The target is the divalent-cation tolerance protein CutA from Archaeoglobus fulgidus: MHNFIYITAPSLEEAERIAKRLLEKKLAACVNIFPIKSFFWWEGKIEAATEFAMIVKTRSEKFAEVRDEVKAMHSYTTPCICAIPIERGLKEFLDWIDETVE

We start from this 93-residue minibinder: GKYIIRIRARRKGDKVYAMRSVIDPETGETLSASRAKGSVEEVVKSLRKSYEFLKDRFKDKEKFAEALEKVVNALEAGAEEVKVEAELEVVEQ

The site has three parts. The binder's second and third strands cover an aromatic patch on the target, Phe40, Trp42 and Tyr76, bordered by glutamates. Its first helix lies against the target's Glu14, Arg17 and the stretch from Ala72 to Ser75. And a binder loop pairs backbones with the target's Thr50. Nothing here is measured; every structure and outcome is a computed prediction. Each trial makes swaps in the best binder so far, the template.

Trial 1 is Ser46His + Glu52Gly + Phe53Tyr, all in the first helix. Ser46 hydrogen-bonds to the backbone of target Ser75, Glu52's backbone bonds to target Arg17, and Phe53 rests against target Glu14, Arg17 and Met73. The binder with these swaps is predicted to be comparable to the template, which stays. His46 now leans on target Ser75 and Thr77, Gly52 hardly reaches the target, and Tyr53 bonds to the backbone of target Met73. Gains and losses may cancel.

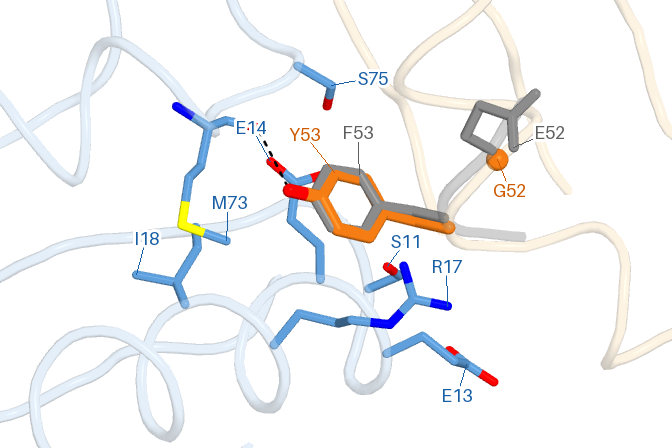
Phe53Tyr and Glu52Gly near target Glu14, Arg17 and Met73, with old side chains gray, new ones orange and target residues blue. Each close-up shows one of several predicted models, with close polar atoms joined by dashes; the text goes by what most predictions agree on, which may be fewer bonds.

Trial 2 takes Ser46His + Phe53Tyr, again changing the neighbors of target Ser75 and Met73. In the prediction, the pair appears to compromise binding slightly. His46 bonds to the target backbone from His74 to Tyr76, but binder Lys49 loses its bond to target His74, and binder Arg57 its salt bridge to target Glu13. New hydrogen bonds may come at the expense of existing ones.

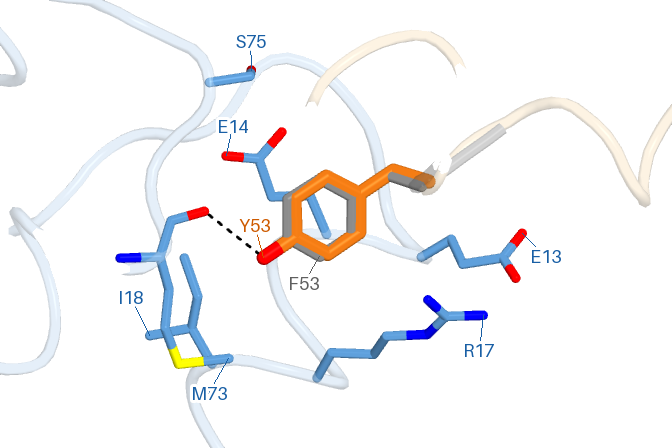
Phe53Tyr beside target Glu13, Arg17 and Met73.

Trial 3 is Ser46His + Phe53Tyr + Lys83Glu, adding a fourth-strand position with no lasting target contact. This leaves predicted affinity about as it is, so the template stands. Glu83 makes no steady contact either, but the bonds lost in trial 2 survive. Any small benefit from the charge reversal is presumably indirect.

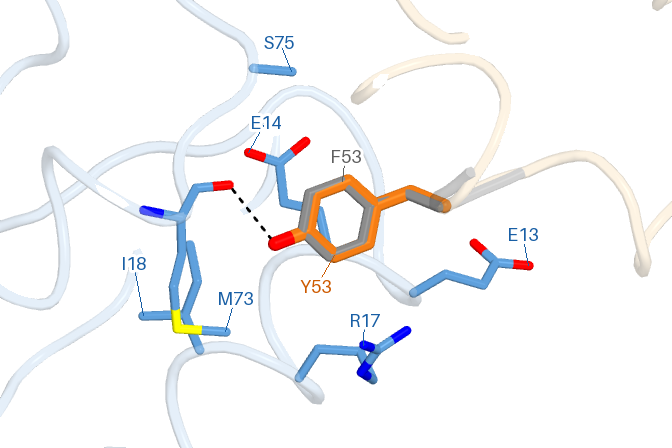
Phe53Tyr with target Glu14, Arg17 and Met73.

Trial 4 is Ser32Leu + Ala36Trp + Arg57Lys. In the third strand, Ser32 bonds to the backbone of target Pro10, and Ala36 grazes target Trp42 and Thr77. Arg57 pairs with target Glu13. Under these swaps, predicted affinity goes down sharply, and no reliable binding arrangement emerges. Bulky replacements for small residues may keep the strand from seating, though we cannot single out one swap.

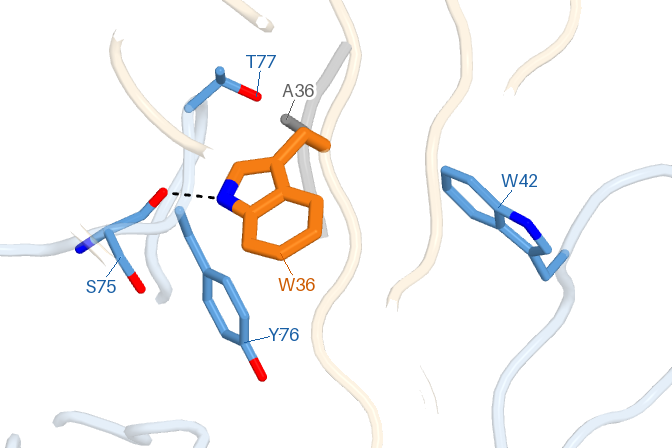
Ala36Trp near target Trp42, Tyr76 and Thr77.

Trial 5, Ala18Met + Ser32Tyr + Ala36Phe, changes the same small third-strand residues, plus Ala18, which brushes target Trp42 from the second strand. The modelled effect on binding is strongly detrimental. Again the binder cannot be placed with confidence, which fits the idea that this face has little spare room.

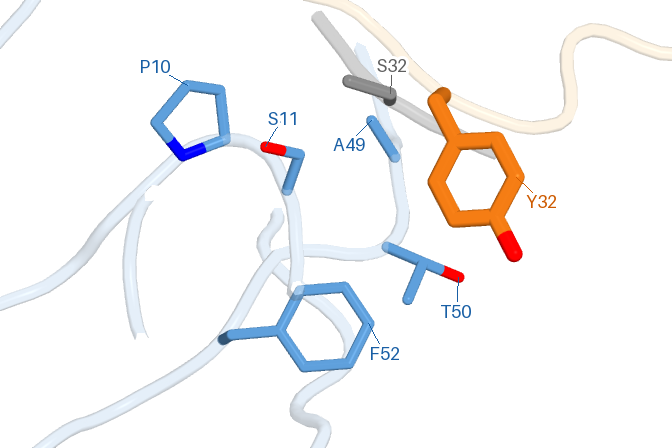
Ser32Tyr near target Pro10, Ala49 and Thr50.

Trial 6 is Met19Ile + Phe53Arg. Met19, in the second strand, lies on target Phe40 and Trp42, while Phe53 meets target Arg17 and its neighbors. Set against the template, this variant is a far weaker predicted binder, without a trustworthy pose. Branched isoleucine may fit the rings less well than flexible methionine, and the new arginine may be repelled by target Arg17.

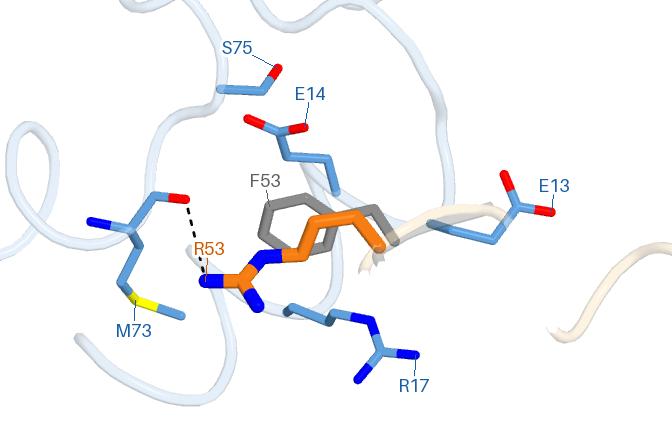
Phe53Arg beside target Glu14, Arg17 and Met73.

Trial 7 is Thr30Val + Phe53Tyr. Thr30 is the loop residue that touches target Ala49 and pairs backbones with target Thr50; Phe53 sits on the target's helices. The binder with these swaps is predicted to be stronger, and becomes the template. Val30 keeps the loop's contacts, and its methyl, replacing a hydroxyl, may suit the nonpolar alanine. Tyr53 keeps a ring against target Glu14 and Arg17 while bonding to the backbone of target Met73. Tyrosine brings no net gain in the earlier combinations, so the credit goes to the pair.

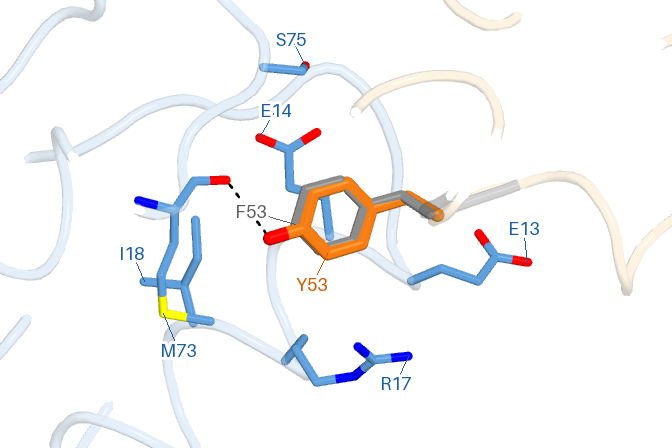
Phe53Tyr among target Glu14, Arg17, Ile18 and Met73.

Trial 8 is Ser46His + Lys61Arg + Glu92Pro. Only Ser46, bonded to target Ser75, has a steady partner across the interface; Lys61 is in the second helix and Glu92 near the chain's end. As computed, the set appears to compromise binding. His46 trades the hydrogen bond for packing against target Ser75 and Thr77, but the contacts don't tell us which swap is costly.

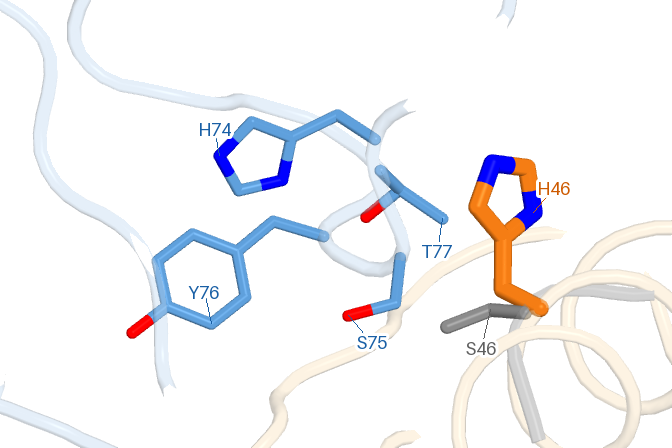
Ser46His beside target Ser75 and Thr77.

Trial 9 is Tyr17Arg + Lys37Asn + Tyr53Arg. Tyr17, in the second strand, covers target Trp42 and Glu43, Lys37's backbone bonds to target Thr77, and Tyr53 lies against target Arg17. This combination greatly weakens predicted affinity, leaving no dependable pose. Losing both aromatic rings is a plausible cause, and arginine at 53 is shared with trial 6.

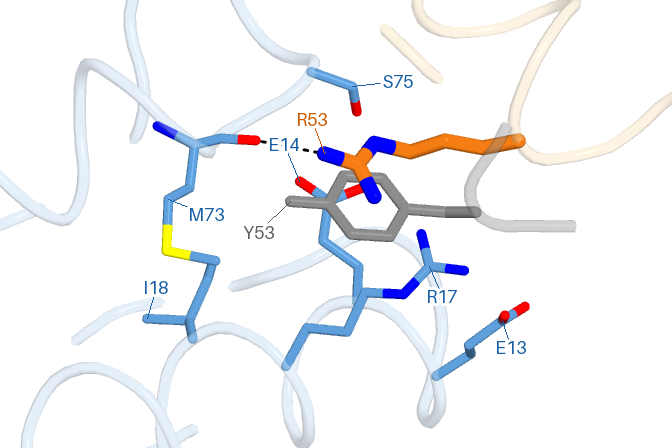
Tyr53Arg near target Glu14, Arg17 and Met73.

Trial 10 is Tyr3Glu + Ser46His + Glu52Gly. In this template, neither first-strand Tyr3 nor Glu52 holds a target contact, and Ser46 still bonds to target Ser75. Under these swaps, predicted affinity goes up, and we have a new template. His46 packs just as in trial 8, while Glu3 and Gly52 have no steady partners, so contacts don't explain the gain. Trials 1 and 2 do hint that Gly52 helps a little alongside His46.

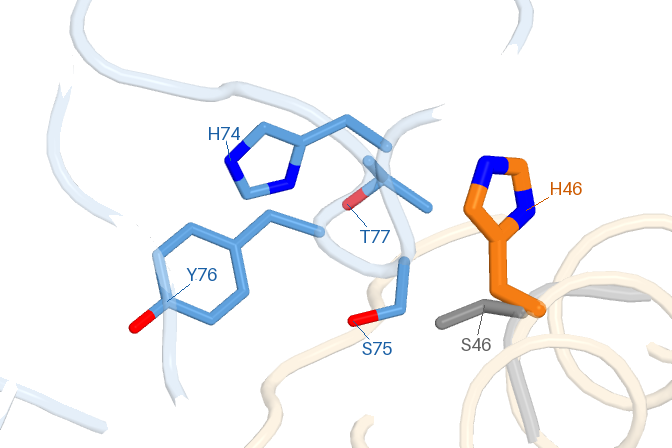
Ser46His along target His74 through Thr77.

Trial 11 is Met19Arg + His46Leu + Tyr53His. Met19 touches target Phe40, Trp42 and Glu47, His46 meets target Ser75 and Thr77, and Tyr53 bonds to target Met73. The computed effect on binding is severely detrimental. Leu46 and His53 largely preserve the old contacts. Arg19, however, leaves the rings for a salt bridge with target Glu47, and binder Val30 and Ser32 lose their holds. A charge pair seems a poor substitute for that nonpolar packing.

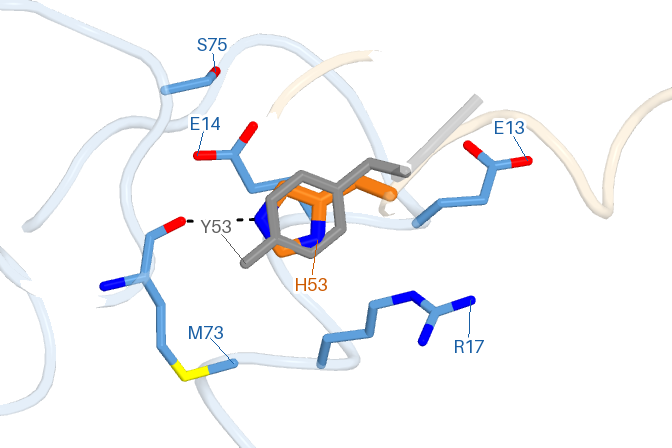
Tyr53His with target Glu14, Arg17 and Met73.

Trial 12 is Arg8Gly + Arg35Asp + Ala36Lys. First-strand Arg8 pairs with target Glu47, and Ala36 only skims the surface. Its neighbor Arg35 stretches across the aromatic patch, forms a salt bridge with target Glu51, and bonds to target Tyr76 and, backbone to backbone, Thr77. Against the template, this variant is expected to bind far more weakly. Its new contacts are unknown, but removing arginines and adding aspartate near target glutamates probably spoils the charge match.

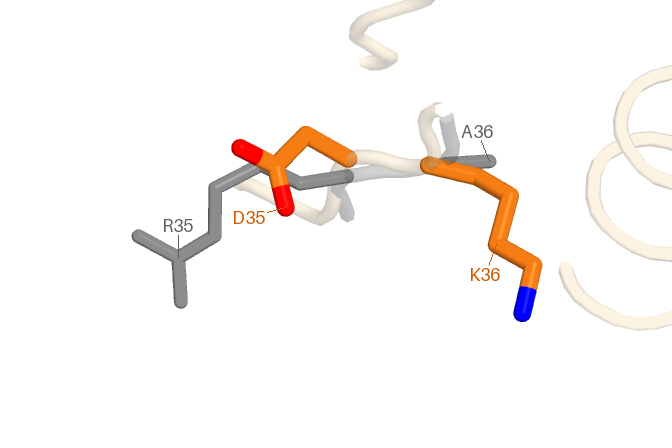
Arg35Asp and Ala36Lys, with the old binder laid onto the new pose and no target residue close enough to draw.

Trial 13 is Tyr17His + Arg35Trp + Ala36Gln, all at positions around target Trp42. The binder with these swaps is predicted to be much weaker. His17 keeps its packing and bonds to target Glu43, and Gln36 bonds to the backbone of target Ser75. Trp35 still covers the aromatic patch but loses arginine's salt bridge and hydrogen bonds, and binder Val30 and Ser32 lose bonds too. Packing alone seems insufficient at position 35.

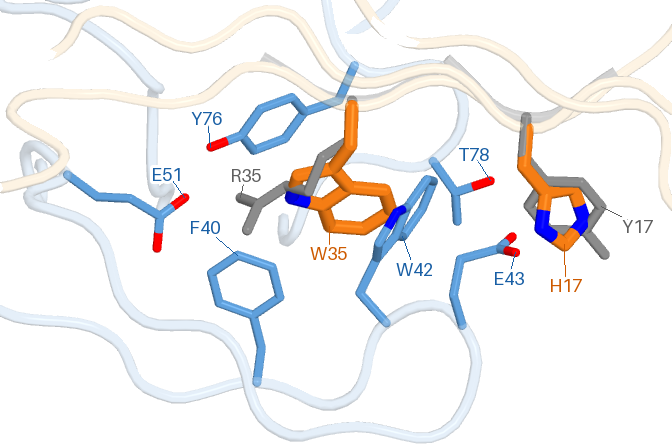
Arg35Trp and Tyr17His among target Phe40, Trp42, Glu43, Glu51 and Tyr76.

Trial 14 is His46Ser + Lys49Arg. Both helix residues touch target Ser75, and Lys49 bonds to the backbone of target Ala72 and His74. In the prediction, the pair appears neutral, and we keep the template. Ser46 regains its hydrogen bond, while Arg49 keeps lysine's bonds and also touches target Met73. Either long, positive side chain seems able to serve these backbone carbonyls.

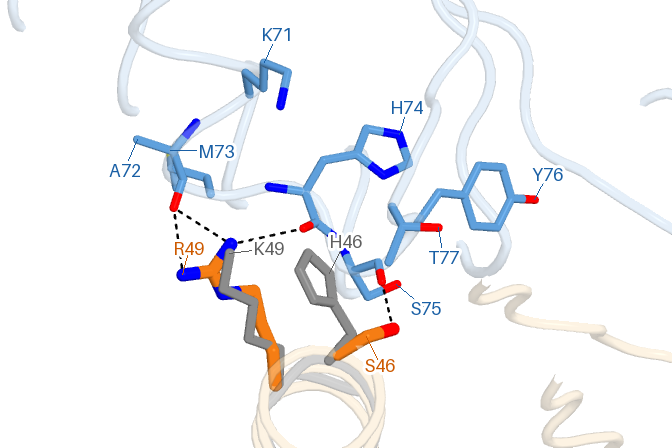
Lys49Arg and His46Ser along target Lys71 through Thr77.

Trial 15 is Arg11Lys + Ser50Ala + Lys83Glu. Ser50, in the first helix, just brushes target Ser75, and the two strand residues have no steady target contact. This set slightly improves predicted affinity and is carried forward. Contacts at these positions are unchanged. Alanine may stabilize the helix, and Glu83 echoes trial 3, but neither is isolated here.

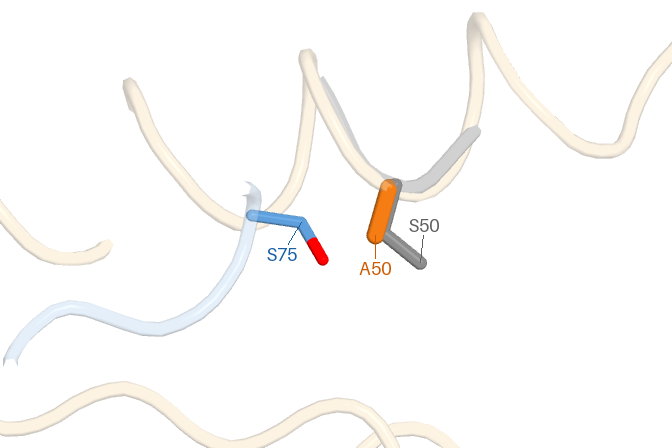
Ser50Ala beside target Ser75.

That gives the best design, Tyr3Glu + Arg11Lys + Thr30Val + Ser46His + Ser50Ala + Glu52Gly + Phe53Tyr + Lys83Glu, with a confidently modelled interface and far better predicted binding than the start: GKEIIRIRARKKGDKVYAMRSVIDPETGEVLSASRAKGSVEEVVKHLRKAYGYLKDRFKDKEKFAEALEKVVNALEAGAEEVEVEAELEVVEQ

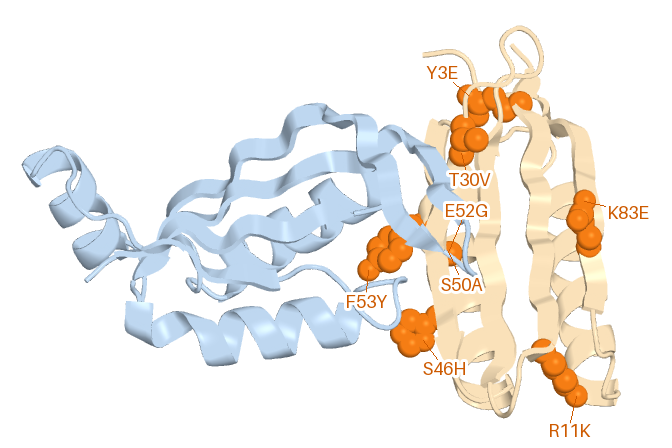
The final complex, with the target pale blue, the binder pale orange and side chains that differ from the start as orange spheres.

So what does this target want? On the binder's strands, the predictions favor Tyr17 and Met19 over the aromatic patch, Arg35 supplying both packing and polar bonds, and small residues at 32 and 36. In the loop, they favor Val30 with its backbone pairing intact. On the helix, they favor an aromatic ring at 53, here tyrosine, and a long positive donor at 49, while 46 takes histidine or serine depending on context. Because these swaps come in groups, the cautions are inferences: avoid bulk at 32 and 36, arginine at 17, 19 or 53, and giving up the arginine at 35.